Researcher: The target is a HIT domain-containing protein from Tardiphaga, possibly a single domain of it, and the binder is a nanobody.

Target sequence: MAAPSWSLHEQLQQDTIDIGDLPLSRALVVKDAHYPWLMLVPRRADTTEIIDLDEVAQGQLMTEINRVGRALKEITKCDKLNVAALGNMVPQLHVHIIARRKTDAAWPRPIWGVMPPLAHDAAEVQRFISELRRKIWLG

Starting nanobody: EVQLVESGGGLVQAGESLRLSCAASGSILGAYLMGWYRQPPGKQREGVAAILSNGELIYAESVKGRFAISKANAKNTVYLQMNSLRPEDTAVYYCKVYLGLEDYWGQGTQVTVSS

Backbone model:
């Protein structure tokens, strides 16, 4: 019996830049220059919530959140990380990891609904992605 | 289970080149990461170069432009071409492959660069 296939939801693909795969999750940068904003999407079919993952995968997800979060915090020197899984609009399980600064556009609120997305400067986002990749996979 | 064996290390003079090989006992097709890490004398292991599943190549800043990582899927082998070697490149070099939910490490190969 073949395992069900997984693919990234089209809306998530449109909203993000693929930075690489971890053992469980695809790691992505969200296309909004207001915030250094990462997303992890577990590569498991038919998974909409964390409770749909078995305990081994749940543990692996937490490990990947920690690895990516540490990289993000080291690069940005942010005041706080926000970690959230909100799936009302796109039901495919995805976890946001967002570097927050007391001076950012939404502080102290969650970032949802505060600002329309801001396009990245291409060179700046590529440097950010390159540094993320080194921290996550070479660190 | 995959076993990894590194080869190609040795003693060279600064400015010379070496090519490291990492042969895998099983298929590395579909690996999430294939990379090289090194442990300099008295220091912690550090990442050198990696190939991601999306084809992106990653290099440490200290080796960018001098080292090149590649793979040959048909041979289940990962390579590290090391050019313009410096004494600070002296280290034990380890191959790593991430496949499934596991990481696999080789036993290491010594590279020594004399001044």
């Amino acid at each position: 019996m073949a395992a069900p296939s997984w693919s990234l939801h089209e809306q998530l693909q449109q909203d993000t830049i693929d930075i690489g795969d971890l053992p469980l999750s695809r790691a992505l940068v969200v296309k909004d220059a207001h915030y250094p904003w990462l997303m992890l999407v577990p590569r498991r079919a038919d998974t909409t919530e964390i409770i749909d993952l078995d305990e081994v995968a749940q543990g692996q997800l937490m490990t990947e959140i920690n690895r990516v979060g540490r990289a993000l915090k080291e690069i940005t020197k942010c005041d706080k990380l926000n970690v959230a899984a909100l799936g009302n609009m796109v039901p495919q399980l995805h976890v946001h990891i967002i570097a927050r600064r007391k001076t950012d556009a939404a502080w102290p609120r969650p970032i949802w609904g505060v600002m329309p997305p801001l396009a990245h400067d291409a060179a700046e986002v590529q440097r950010f992605i390159s540094e993320l990749r080194r921290k996550i996979w070479l660190g | 289970e995959v076993q990894l064996v590194e080869s190609g290390g040795g003693l060279v003079q600064a400015g010379e080149s070496l090519r490291l090989s990492c042969a895998a006992s099983g298929s590395i097709l579909g690996a999430y990461l294939m990379g090289w890490y090194r442990q300099p004398p008295g220091k912690q292991r550090e990442g050198v170069a990696a190939i991601l599943s999306n084809g992106e190549l990653i290099y440490a800043e200290s080796v960018k432009g001098r080292f090149a990582i590649s793979k040959a899927n048909a041979k289940n082998t990962v390579y590290l071409q090391m050019n313009s070697l410096r004494p600070e490149d002296t280290a034990v070099y380890y191959c790593k492959v991430y496949l499934g939910l596991e990481d696999y490490w080789g036993q290491g190969t010594q590279v020594t660069v004399s001044s």

Where is the site?

Modeller: It spans the target's strand and loop residues around D18, D21, P23 and R26, and helical residues including R133, R134, W137 and L138. Numbering runs sequentially along each chain, with no antibody scheme. All structures and outcomes here are computed predictions, and none comes from an assay.

Researcher: The starting nanobody is our first working design. What does L52N do in its CDR2?

Modeller: Predicted affinity falls sharply. The binder's L52 rests against the target's R133 and W137, while asparagine keeps only W137. A polar amide is probably a poor substitute for leucine beside a tryptophan ring. L52 stays.

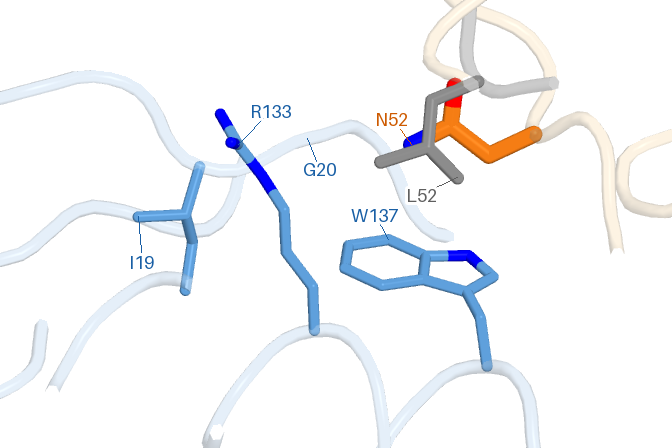
The L52N edit near target R133 and W137, with the old side chain gray, the new one orange and target residues blue. Dashes in these pictures mark polar contacts in a single prediction; the text follows the consensus of the predictions, so the two can differ.

Researcher: And I58Y, also in CDR2?

Modeller: That mutant is expected to be a much weaker binder. The binder's I58 nestles among the target's R133, R134, W137 and L138. With tyrosine, the complex cannot be modelled with confidence, so there are no new contacts to trust. The ring may be too bulky for this spot, and we keep isoleucine.

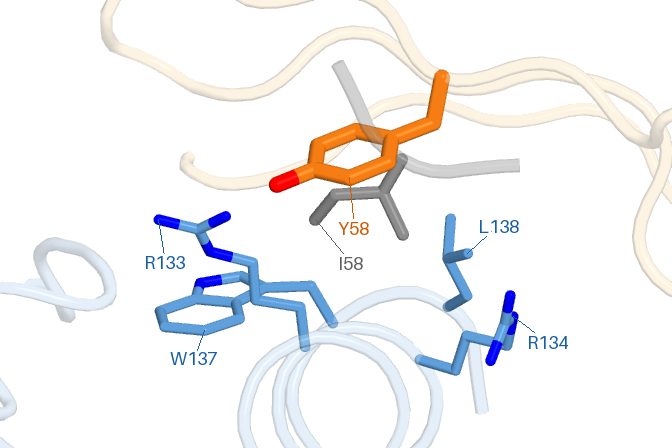
The I58Y edit with target R133, R134, W137 and L138.

Researcher: What about N54R in the same loop?

Modeller: Predicted affinity rises. The binder's N54 only brushes the target, whereas arginine forms salt bridges with the target's D18 and D21 and lies against D21 and R26. Pairing with two carboxylates seems to outweigh the nearby positive charge of R26.

There are costs. The binder's G47 loses its backbone hydrogen bond to target L138, and S53 its hydrogen bond to D21. Binder E56 gives up a salt bridge with R133 and sits near the like-charged D18. Even so, N54R enters the working design.

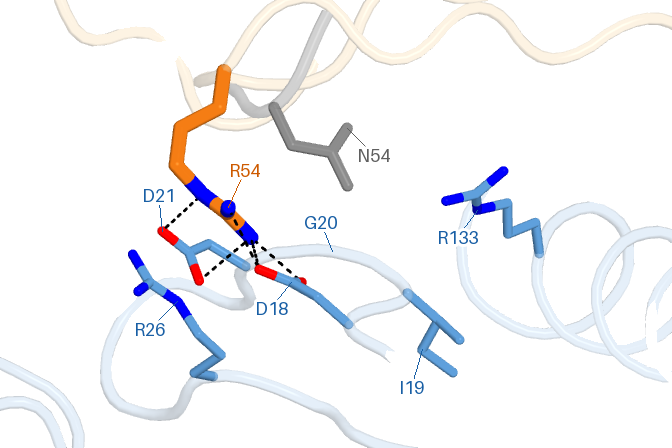
The N54R edit with target residues including D18, D21 and R26.

Researcher: Moving to CDR3, how does L101F fare?

Modeller: Predicted affinity is essentially unchanged. The binder's L101 has no consistent contact in the working design, and phenylalanine reaches the target's P23, V56 and Q60. The contacts don't explain why that extra packing brings no gain. The edit is not carried forward.

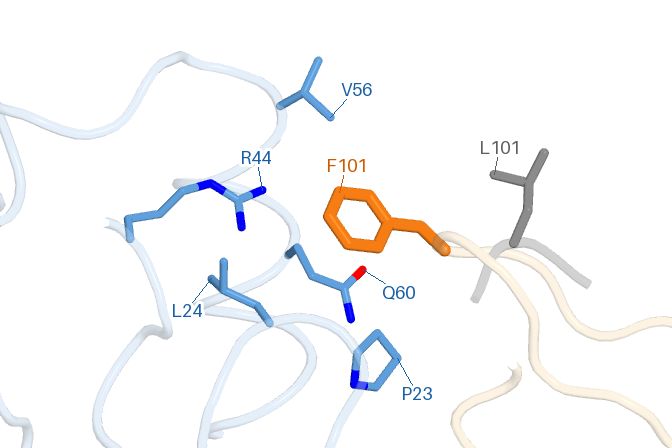
The L101F edit with target residues including P23, V56 and Q60.

Researcher: What happens with L52T/E56Q in CDR2?

Modeller: The predicted effect is strongly negative. Threonine still touches the target's W137, as leucine does, and the binder's A50 gains contact with L138. Glutamine at 56 removes the charge near target D18 but merely grazes the surface. I suspect the smaller, more polar residue at 52, given L52N, though this pair cannot separate the edits. Neither is kept.

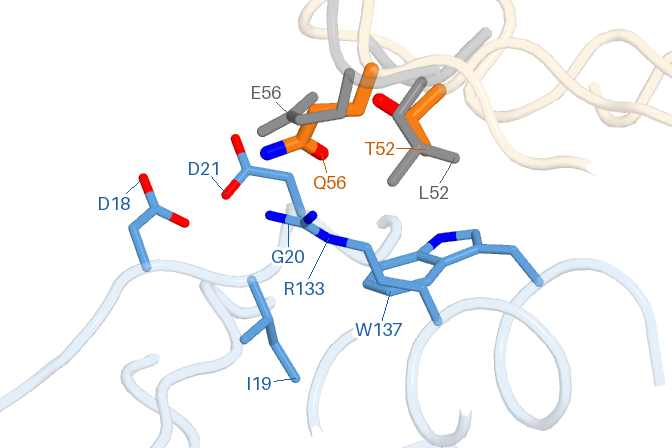
The L52T/E56Q edits with target residues including D18, R133 and W137.

Researcher: And Y98L in CDR3?

Modeller: This mutant is expected to be a stronger binder. Tyrosine and leucine both sit against the target's P23, and the binder's L101 now reaches target Q60. Perhaps the smaller side chain suits the nonpolar proline ring while letting the loop settle closer. The working design now carries N54R/Y98L.

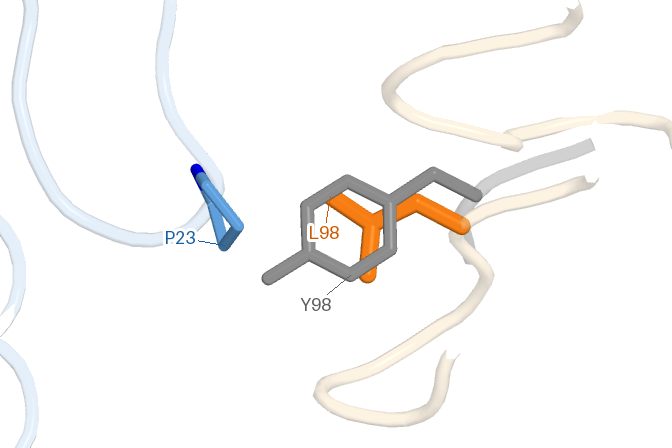
The Y98L edit beside target P23.

Researcher: What does Y32M/L33W do in CDR1?

Modeller: The predicted effect is about neutral. Methionine takes over tyrosine's contact with the target's P23. Tryptophan at 33 keeps leucine's contact with W137 and adds the target's L22, P23 and R67. The wider footprint may be worth little, or one edit may offset the other. Y32 and L33 remain.

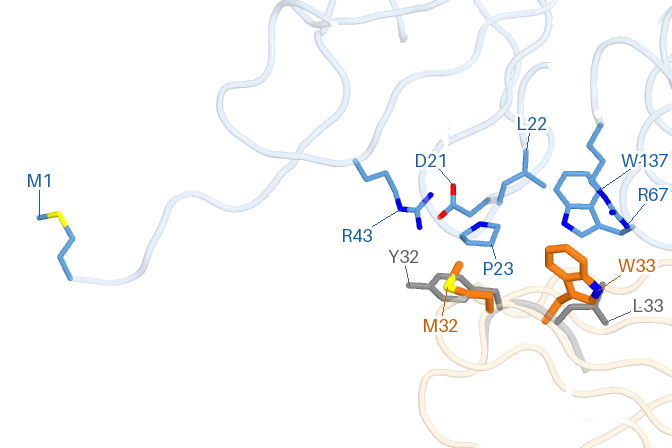
The Y32M/L33W edits with target residues including L22, P23, R67 and W137.

Researcher: What about L52G?

Modeller: Predicted affinity falls. With no side chain, the binder's position 52 loses its hold on the target's W137, and glycine may also loosen the loop. That fits a role for leucine's packing, although the contacts don't explain why the drop is milder than with asparagine. We stay with leucine.

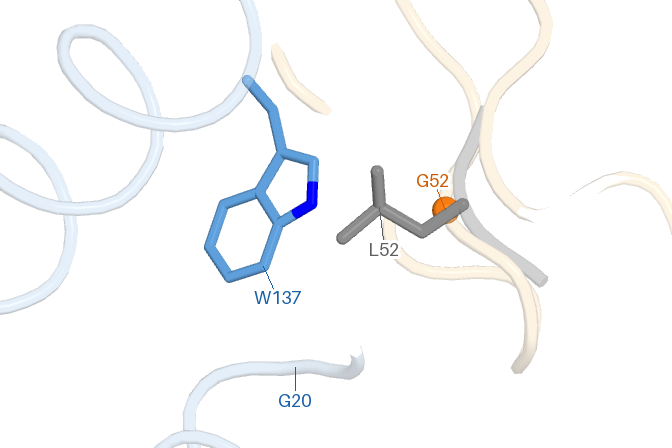
The L52G edit with target G20 and W137.

Researcher: How does R54Y compare?

Modeller: It is expected to bind far more weakly. Tyrosine lies against the target's D18 and R26 and hydrogen-bonds to R26, but both of arginine's salt bridges are gone. Elsewhere, the binder's S53 regains its hydrogen bond to D21 and L52 and E61 add packing, while I58 slips off target R134 and W137. A neutral ring apparently cannot replace the charge pairing, so R54 stays.

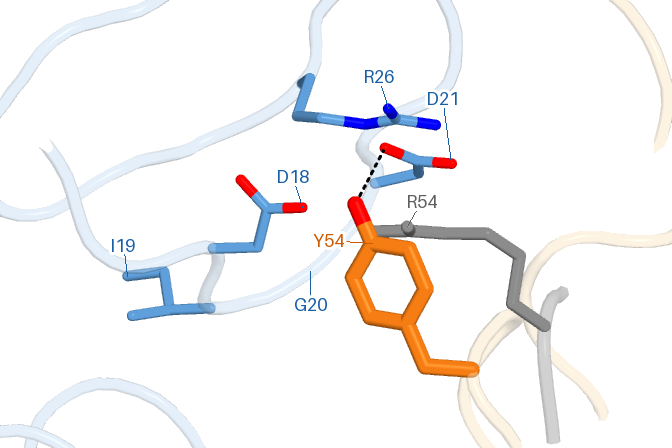
The R54Y edit with target residues including D18, D21 and R26.

Researcher: And R54S/I58M together?

Modeller: Predicted affinity drops steeply. Serine makes no lasting contact, while methionine touches the same target residues as isoleucine: R133, R134, W137 and L138. The binder's E56 recovers its salt bridge with R133, and its K96 lies near the like-charged target R67. Losing the bridges to D18 and D21 is the likelier cause, but methionine's share is unknown. Both edits are dropped.

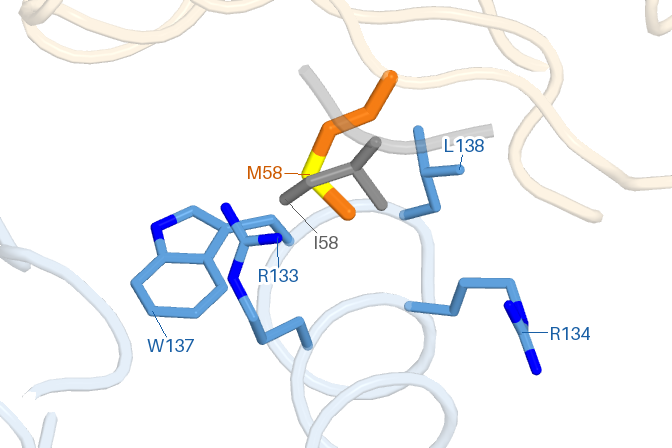
The I58M edit with target R133, R134, W137 and L138.

Researcher: What about S53N/L101F, spanning CDR2 and CDR3?

Modeller: The predicted effect is positive. The binder's S53 hardly reaches the target's D21, whereas the longer asparagine hydrogen-bonds to it and packs against it. Phenylalanine at 101 extends leucine's Q60 contact to the target's P23 and V56, and the binder's E61 gains packing against R134.

L101F alone makes little difference in the earlier mutant, which might point to S53N. That mutant lacks Y98L, however, so neither edit can take sole credit. Both join the working design.

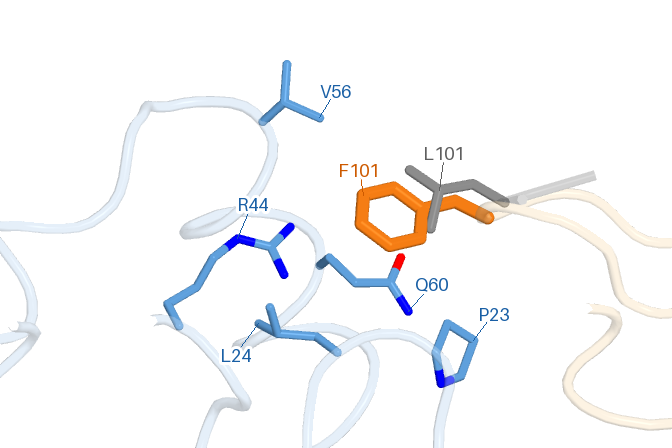
The L101F edit with target residues including P23, V56 and Q60.

Researcher: With those in place, what does L52F do?

Modeller: Predicted affinity falls a long way. Phenylalanine keeps the target's W137 and adds R133. The binder's Y32 also gains a hydrogen bond to the backbone of P23, and E56 a salt bridge with R133. But the neighbouring N53 loses both its hydrogen bond and its packing with D21. The larger ring may displace the loop, which suggests that shape matters here as well as hydrophobicity. L52 is retained.

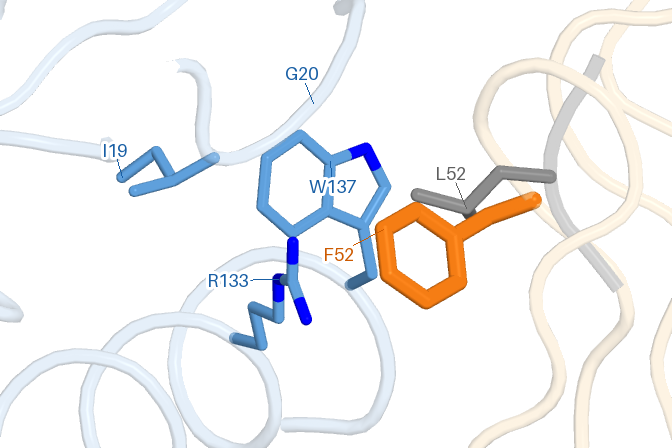
The L52F edit with target residues including R133 and W137.

Researcher: And R54D?

Modeller: The mutant is expected to be a far weaker binder. Aspartate holds no stable contact where arginine bridges the target's D18 and D21, and those carboxylates presumably repel it. The binder's E56 pairs with R133 again, evidently without making up the loss. The working design keeps arginine.

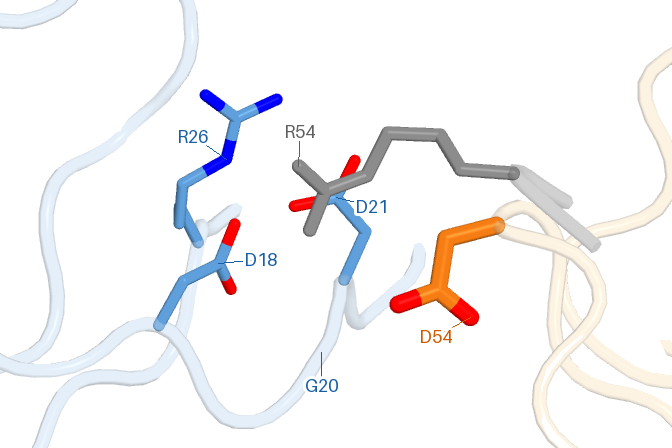
The R54D edit with target D18, G20, D21 and R26.

Researcher: How about R54Y/E56Q?

Modeller: Here the predicted effect is large and negative. Tyrosine packs against the target's D21 and R26 and hydrogen-bonds to R26, again without salt bridges. Glutamine at 56 removes the like charge beside D18 but only skims the target. R54Y alone already fares badly, and adding E56Q offers no evident rescue. We take neither.

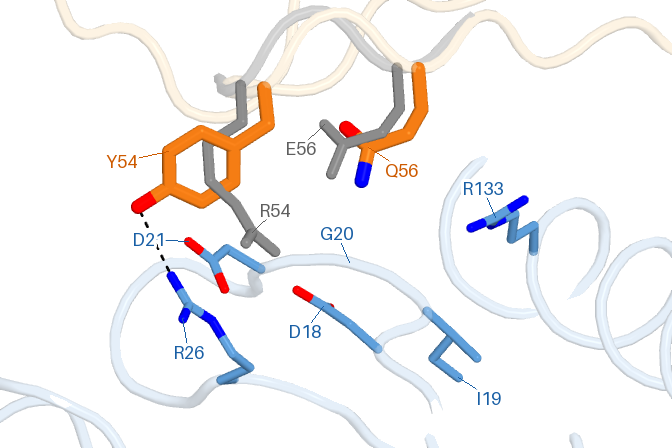
The R54Y/E56Q edits with target residues including D18, D21, R26 and R133.

Researcher: What does L52V/E56D give?

Modeller: It is expected to be a weaker binder. Valine still meets the target's W137, and aspartate at 56 trades glutamate's unfavorable position near D18 for a salt bridge with R133. That sounds helpful, so the shorter valine may be covering the tryptophan less well, though the edits aren't isolated. The working design stays as it is.

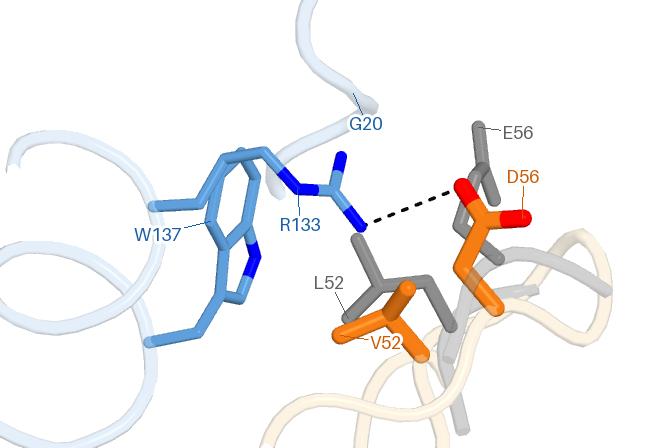
The L52V/E56D edits with target G20, R133 and W137.

Researcher: And Y32L/R54T?

Modeller: Predicted affinity goes down. Leucine at 32 preserves the contact with the target's P23, but threonine at 54 has no persistent partner. The binder's E56 bridges to R133, while its K64 comes near the like-charged R134. The lost arginine bridges probably account for the fall, although the contacts don't show why it is milder than with the other replacements of R54. This pair is left out too.

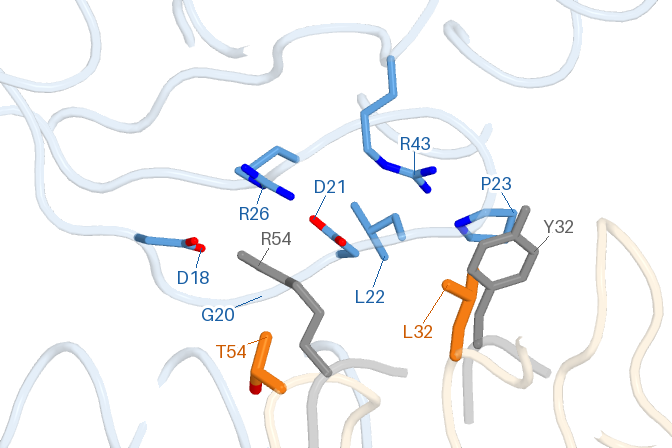
The Y32L/R54T edits with target residues including D18, D21, P23 and R26.

Researcher: Which design comes out best overall?

Modeller: The one carrying S53N/N54R/Y98L/L101F. It is predicted to bind much more strongly than the starting nanobody, and its interface is modelled with confidence.

Final sequence: EVQLVESGGGLVQAGESLRLSCAASGSILGAYLMGWYRQPPGKQREGVAAILNRGELIYAESVKGRFAISKANAKNTVYLQMNSLRPEDTAVYYCKVLLGFEDYWGQGTQVTVSS

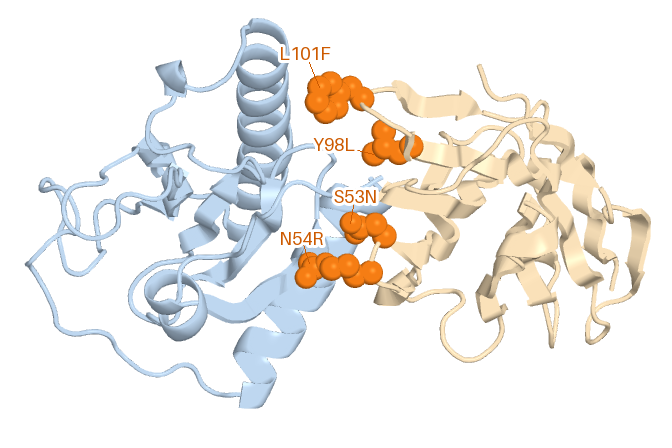
The whole final complex, with the target pale blue, the binder pale orange and side chains that differ from the start as orange spheres.

Researcher: So what does this target want from a binder?

Modeller: The predictions favor arginine at binder position 54, pairing with the target's D18 and D21, with asparagine at 53 hydrogen-bonding to D21. Around the target's W137 they favor medium-sized aliphatic side chains: leucine at 52 and isoleucine at 58, with L33 alongside. The binder's framework contributes too, with Y37 and G47 hydrogen-bonding to the backbone of W137 and L138 respectively, and E61 forming a salt bridge with R134.

Against the target's P23, they favor leucine at binder position 98. Phenylalanine at 101 also fits there, though its predicted benefit appears only together with S53N. CDR1 seems more tolerant, accepting Y32M/L33W.

They disfavor neutral or acidic residues at 54, smaller, polar or aromatic replacements at 52, and tyrosine at 58. Extra contacts alone are a poor guide, since a larger ring or a restored salt bridge between position 56 and R133 can come with no gain, or even a loss, in predicted affinity.